The target was a DUF59 domain-containing protein from Lactobacillales.

Target sequence: MSDSLNELPTEQQIMNERILEQLELVIDPELGIDIVNLGLVYQVEYREQNIAYVLMTLTTPACPLADIIFDEVDKAVKSLEEVDEVELELSFYPPWQPDRMSRYARIALGFSG

Starting nanobody, numbered sequentially along the chain: QVQLVESGGGVVQTGDSLMLSCTVSGHTSNIEAMGWFRQTPRKQREFVAAIRSKGHITIYGNSVKGRFTVSRDNAKNMVYLRMNSLKPEDTAVYFCAVSDEWNLYPYPPDLWDYWGQGTQVTVSS

The two are predicted to dock like this:
């Protein structure tokens, strides 16, 4: 394969980025920051049969608003015409830590950058 | 009353795949979570995987993450566990379980309301 073909994103790479963009619309209702900037999204993958896979965590397993976040993930990702289903995997391994936040989120929440 | 019956266990080789099935019957309308545990003779039941009854939200135990897939078919009242890349350490009796509550921390067996009788999976080296 030529190097010029490696510079062009694949369909999967394009779709993975579009899925991430939709996930940036999902706001943690307690923190007011989107789940991508909070570092809650560990992996996304556009898969066969128009399935979007999302591996994510929460800041705590005791999060009382988790179902709101899950519903908003499903809605946001399904807004893409190319996505028929969302398969969300929740994981607390590795455990979330504040260093997973983007610099933007750390500044917004008053952490040193 | 809810009854669970597992099937699909057996003897396989290291690296093989196997799919377990669990039929859930009885008064199923309040079930919020379905999942799998496993047990070896000298240990407590270990959490394997859980799936929420609505939406497609899953949680996996660390030792099976990336290798096992839990799924369900609500129309058939079935829950499944597809086990890929099996290792001798996966040898156990596998139990299906359901709960009236979806827990984000599903690991303790005492959070689960109804249990199957188990199916043996044996992975040879």

All structures and binding effects described here came from computational prediction, not measurement.

The first trial changed threonine 58 to valine in the nanobody's CDR2. Computed binding went up sharply, and this design became the reference. Val58 kept the backbone hydrogen bonds to Leu88 and Leu90 in a target strand, trading threonine's additional hydrogen bond to Leu88 for packing against Glu89. Valine favors strand conformations and may have fitted this pairing better.

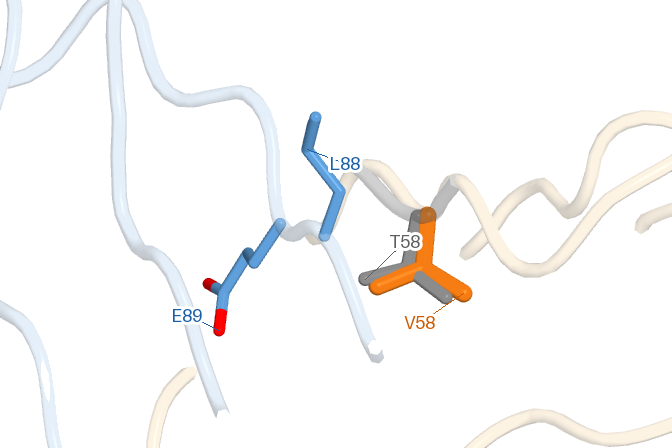
Threonine 58 to valine near target Leu88 and Glu89, with the old side chain gray, the new one orange and target residues blue. In every panel, a dashed line is a polar contact in that particular model; the discussion ignores those that don't recur across predictions.

Mutating leucine 104 to proline in CDR3 was predicted to be harmful. Leucine had covered a largely hydrophobic target patch comprising Leu58, Pro61, Cys63, Ala66, Phe70 and Leu90. Proline retained only Leu58, Ala66 and Phe70, probably because its compact ring reached less far.

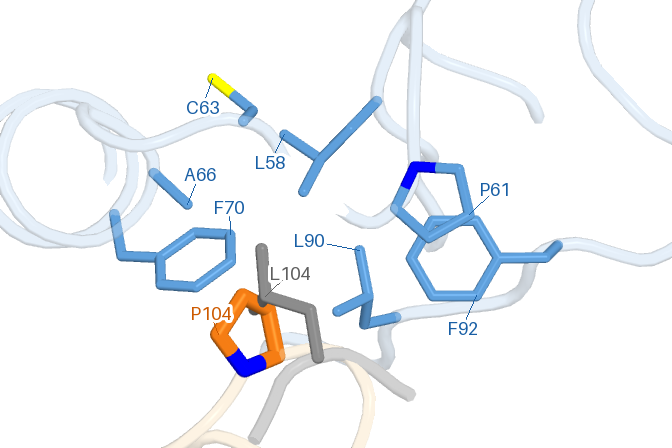
Leucine 104 to proline, with target Leu58, Pro61, Cys63, Ala66, Phe70 and Leu90.

Two CDR3 mutations, tryptophan 102 to phenylalanine and leucine 104 to methionine, were together predicted to diminish binding greatly. No reliable complex was obtained, so the new contacts could not be assessed, and this trial alone could not separate the two effects.

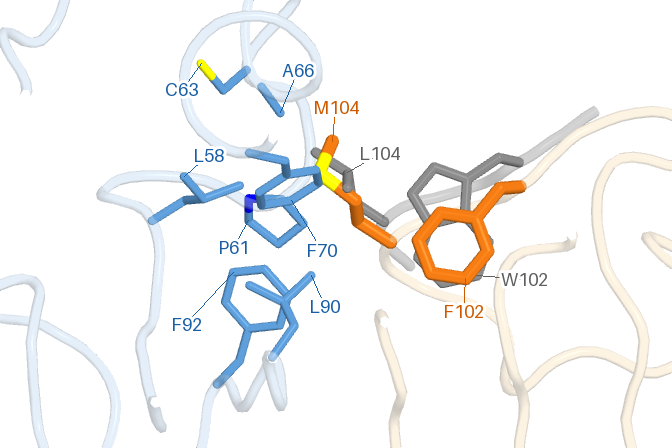
Tryptophan 102 to phenylalanine and leucine 104 to methionine, with target Pro61, Ala66, Phe70 and Leu90.

Tryptophan 102 to phenylalanine alone was predicted to be helpful and was carried into the reference. Tryptophan had grazed target Asp67 and Phe70, whereas phenylalanine grazed only Phe70, and nanobody Leu104 lost contact with target Leu58. These contacts did not explain the gain. The result did implicate methionine, alone or in combination, in the preceding loss.

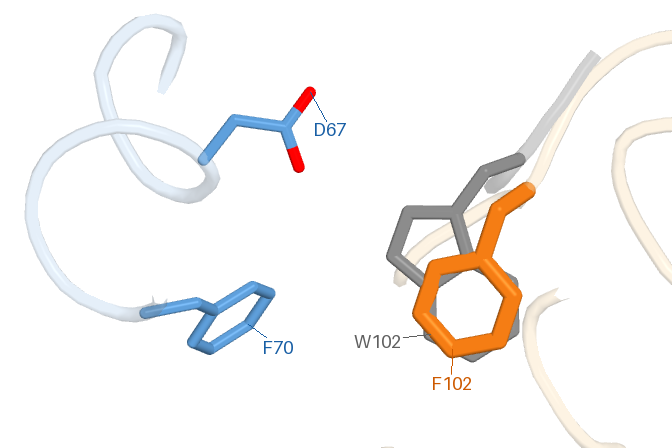
Tryptophan 102 to phenylalanine beside target Asp67 and Phe70.

Computed binding went down when isoleucine 57 to valine in CDR2 was paired with leucine 104 to tyrosine. Val57 preserved the packing against target Phe70 and Leu88. Tyr104 formed hydrogen bonds with target Asp67, including its backbone, but gave up Pro61 and Phe92, which leucine touched in this reference.

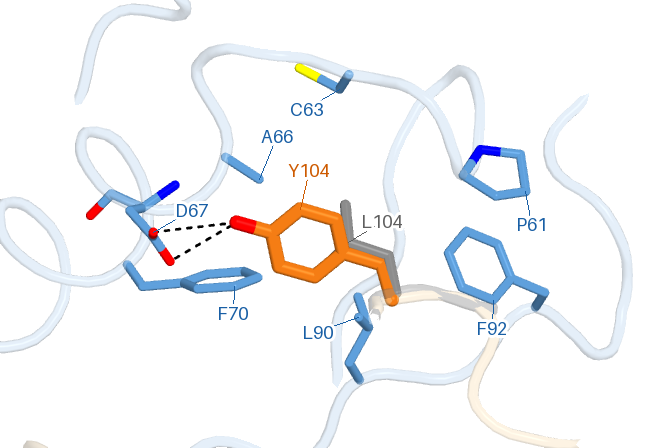
Leucine 104 to tyrosine, with target Pro61, Asp67, Phe70 and Phe92.

Leucine 104 to proline, now alongside Phe102, was predicted to be harmless but brought no gain, so leucine stayed. Proline exchanged target Pro61, Ala66, Phe70 and Leu90 for Leu58 while keeping Phe92. Nanobody Phe102 packed more closely against Phe70, which may have compensated.

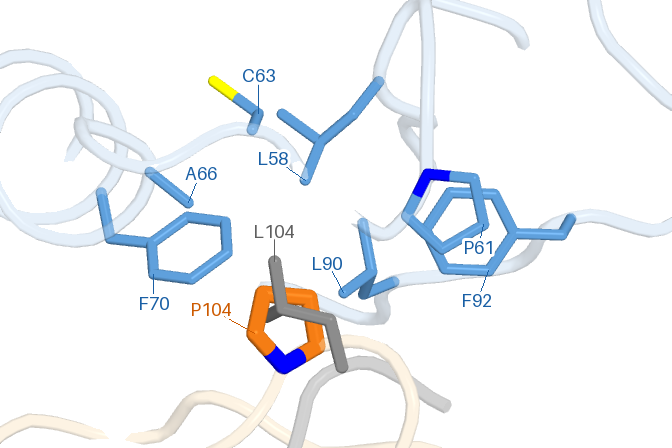
Leucine 104 to proline, with target Leu58, Phe70, Leu90 and Phe92.

In CDR2, arginine 52 to phenylalanine with isoleucine 57 to leucine was predicted to be very harmful. The complex could not be modelled with confidence. Arg52 had formed a salt bridge with target Asp67, which phenylalanine cannot do, and Ile57 had rested against target Phe70 and Leu88. Losing the charge or reshaping the hydrophobic contact could each have contributed.

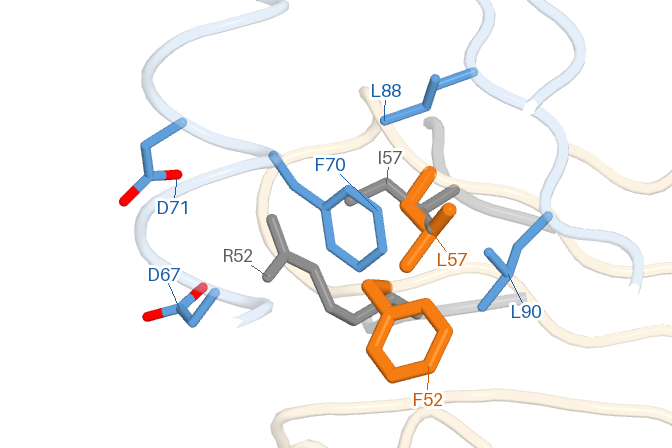
Arginine 52 to phenylalanine and isoleucine 57 to leucine, with target Asp67, Phe70 and Leu88.

On its own, leucine 104 to tyrosine was predicted to diminish binding. Tyrosine again hydrogen-bonded to target Asp67 and kept Ala66, Phe70 and Leu90, but lost Pro61 and Phe92. The polar contact apparently did not make up for a poorer fit to the hydrophobic patch.

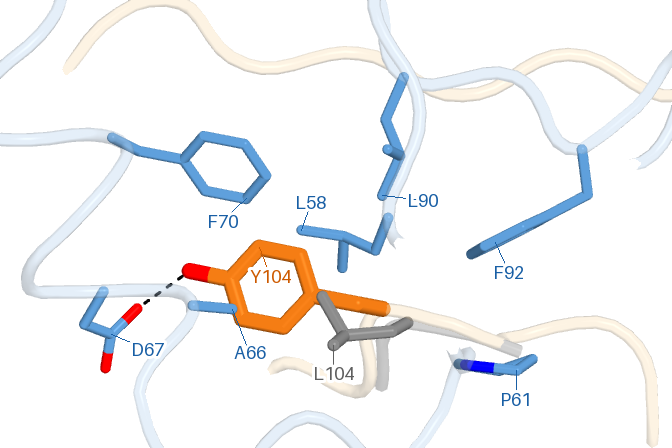
Leucine 104 to tyrosine among target Pro61, Ala66, Asp67, Phe70, Leu90 and Phe92.

The next trial combined glycine 55 to leucine in CDR2 with tyrosine 105 to aspartate in CDR3. The pair was predicted to boost binding, and both mutations entered the reference. Glycine had made no stable contact, whereas leucine lay against Phe70, Asp71 and Asp74 on a target helix. Asp105 lost tyrosine's contact with target Pro61. The added helix packing was a plausible source of the gain, although neither mutation was tested alone.

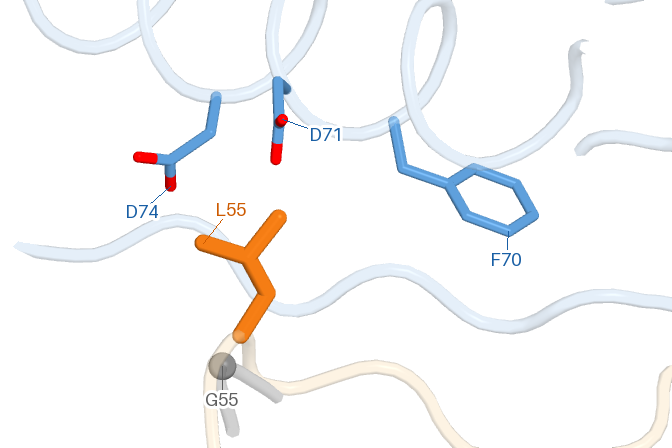
Glycine 55 to leucine beside target Phe70, Asp71 and Asp74.

Methionine 34 to tyrosine in CDR1, together with leucine 104 to proline, lowered computed binding. Neither residue at position 34 made steady contact with the target. Proline gained target Leu58 but lost Ala66, Phe70 and Leu90, while nanobody Asp105 came to rest against target Pro61.

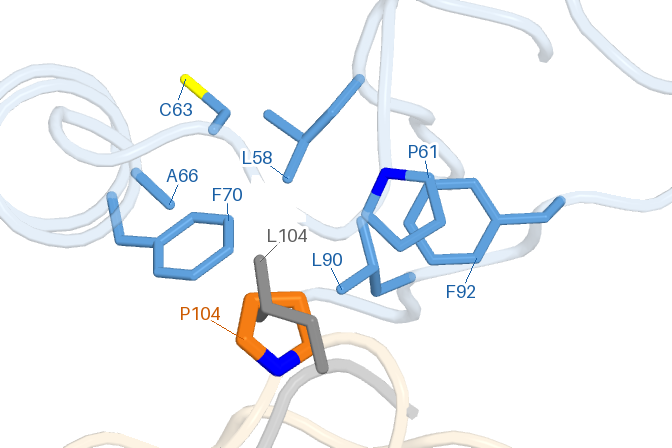
Leucine 104 to proline, with target Leu58, Pro61, Ala66, Phe70 and Leu90.

With leucine 104 to proline as the only mutation to this reference, computed binding also went down. Proline again touched only target Leu58, Pro61 and Phe92, so Tyr34 was not needed for a loss. Unlike in the earlier neutral trial, nanobody Phe102 gained no packing on target Phe70 that might have offset it.

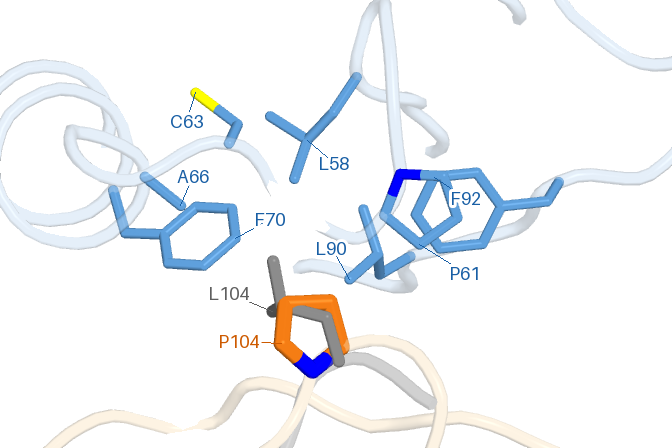
Leucine 104 to proline near target Leu58, Pro61, Phe70 and Phe92.

Glutamate 101 to lysine in CDR3 left computed binding essentially unchanged and was not adopted. Neither side chain engaged the target consistently, which probably explained why reversing the charge mattered so little.

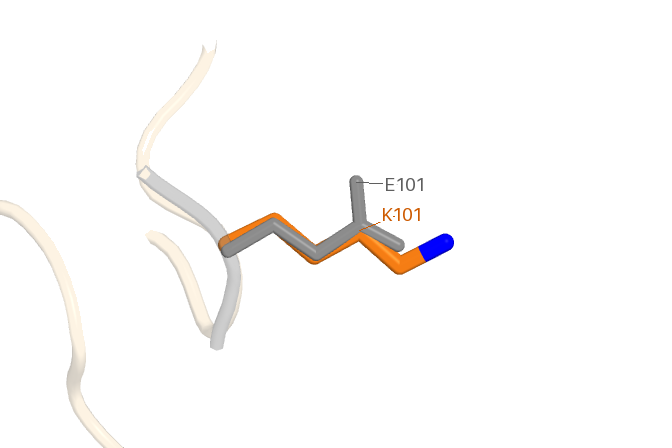
Glutamate 101 to lysine, with no target residue close enough to be drawn.

Changing valine 58 to isoleucine was predicted to be harmful. The backbone hydrogen bonds to target Leu88 and Leu90 persisted, but the packing against Glu89 disappeared. Threonine had also lacked that contact, suggesting that the site favored valine's particular combination of small size and nonpolar character.

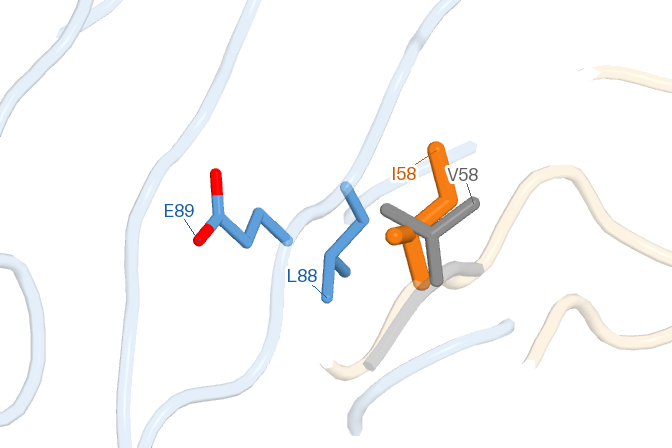
Valine 58 to isoleucine beside target Leu88 and Glu89.

Computed binding fell steeply with histidine 56 to asparagine in CDR2 plus leucine 104 to proline. Asn56 preserved histidine's packing on target Glu87 and its backbone hydrogen bond to Leu88, while Pro104 touched only target Leu58 and Phe92. The loss exceeded that with proline alone, so asparagine may have added to it, although its own contacts did not show how.

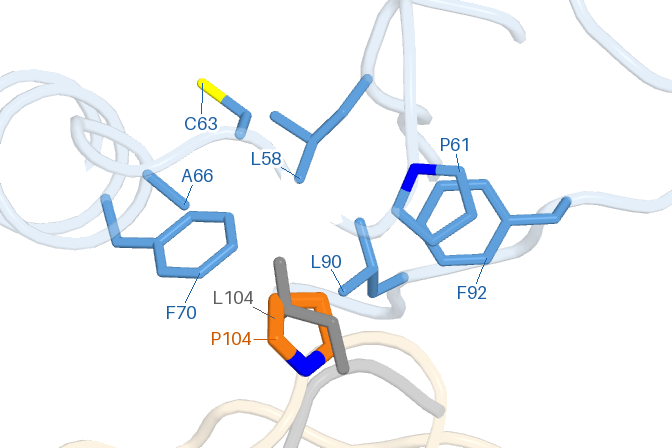
Leucine 104 to proline, with target Leu58, Pro61, Ala66, Phe70, Leu90 and Phe92.

Leucine 55 to phenylalanine was predicted to diminish binding markedly. The ring still met target Asp71 and Asp74 but no longer reached Phe70. A rigid aromatic side chain apparently fitted this helix face poorly and missed leucine's hydrophobic partner.

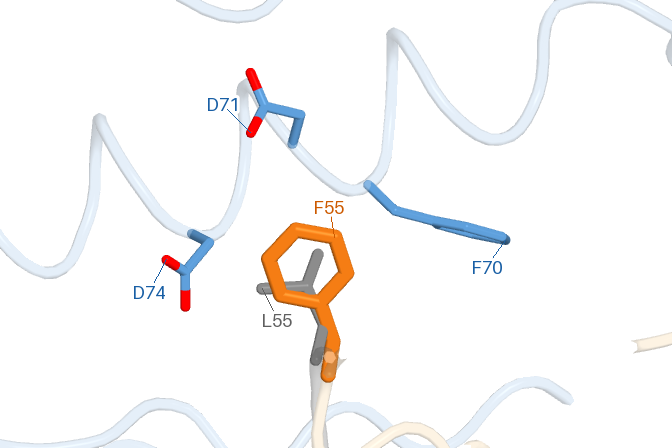
Leucine 55 to phenylalanine beside target Phe70, Asp71 and Asp74.

Within CDR3, aspartate 100 to leucine combined with leucine 104 to proline was predicted to be harmful. Position 100 had no lasting target contact before or after. Proline touched only target Leu58 and Ala66, while nanobody Ile59 picked up target Phe92. The outcome resembled that of proline alone, giving no sign that Leu100 helped.

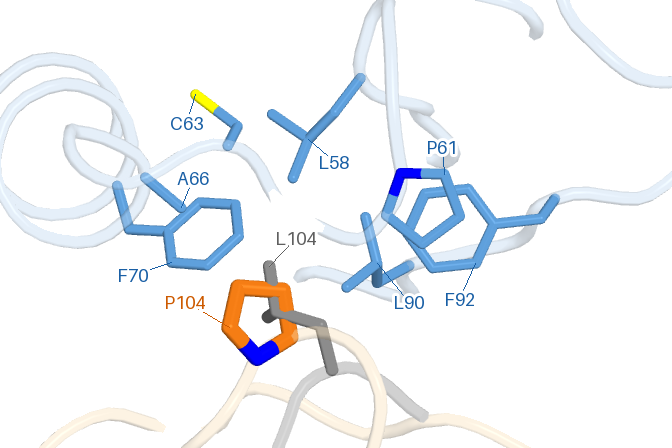
Leucine 104 to proline near target Leu58, Ala66, Phe70 and Phe92.

Leucine 55 to tyrosine with leucine 104 to alanine produced a large drop in computed binding. Tyr55 hydrogen-bonded to target Asp71 and packed against Asp71 and Asp74 but, like phenylalanine, missed Phe70. Ala104 only brushed the hydrophobic patch and also lost Phe70, although nanobody Asp105 gained contact with target Pro61. Both mutations removed nonpolar packing, and their shares of the loss could not be separated.

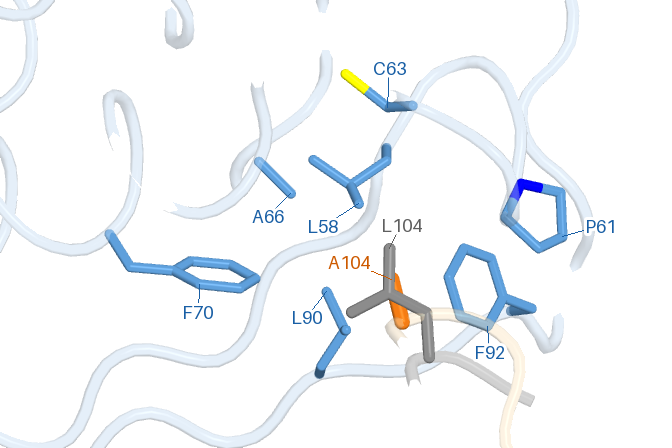
Leucine 104 to alanine, with target Pro61, Ala66, Phe70, Leu90 and Phe92.

Isoleucine 57 to glutamate was predicted to be strongly harmful. No dependable binding arrangement emerged. Isoleucine had packed against target Phe70 and Leu88, and placing a charged carboxylate against those nonpolar side chains was probably costly.

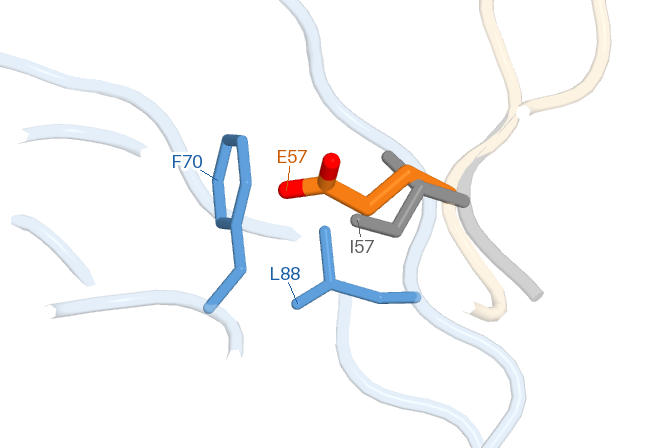
Isoleucine 57 to glutamate, laid onto the reference pose beside target Phe70 and Leu88.

The best design overall carried glycine 55 to leucine, threonine 58 to valine, tryptophan 102 to phenylalanine and tyrosine 105 to aspartate. Its interface was modelled confidently, and its predicted binding was far better than that of the starting nanobody.

Final sequence: QVQLVESGGGVVQTGDSLMLSCTVSGHTSNIEAMGWFRQTPRKQREFVAAIRSKLHIVIYGNSVKGRFTVSRDNAKNMVYLRMNSLKPEDTAVYFCAVSDEFNLDPYPPDLWDYWGQGTQVTVSS

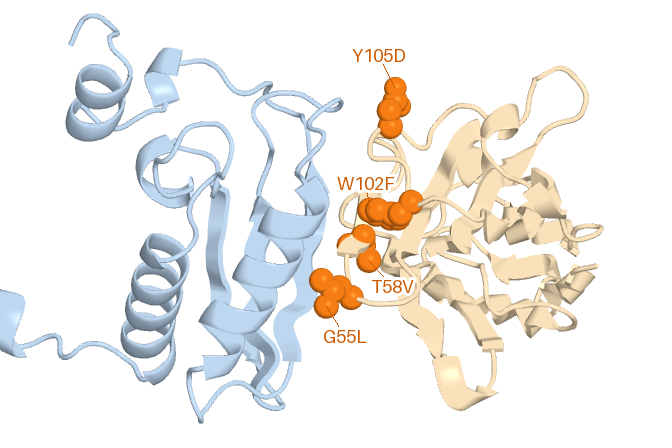
The final complex, with the target pale blue, the nanobody pale orange and side chains that differ from the start as orange spheres.

The predictions favored a nanobody that paired its CDR2 backbone, through His56 and Val58, with target Leu88 and Leu90. Valine suited position 58 better than threonine or isoleucine. They also favored aliphatic side chains around target Phe70: leucine at 55 on the helix, isoleucine at 57 against Phe70 and Leu88, and leucine at 104 across Pro61, Ala66, Phe70, Leu90 and Phe92. Nearby, phenylalanine was preferred to tryptophan at 102.

Nanobody Ile59 and Tyr60 added packing on target Leu90 and Glu89, respectively. Salt bridges joined nanobody Arg52 to target Asp67 and framework Lys65 to target Glu89, with Lys65 also hydrogen-bonding to Ser91, although none of these residues was tested individually.

The predictions argued against an aromatic ring at 55, a negative charge at 57 and replacing leucine at 104, where even proline was at best neutral. New hydrogen bonds to the target's aspartates did not rescue designs that gave up hydrophobic packing.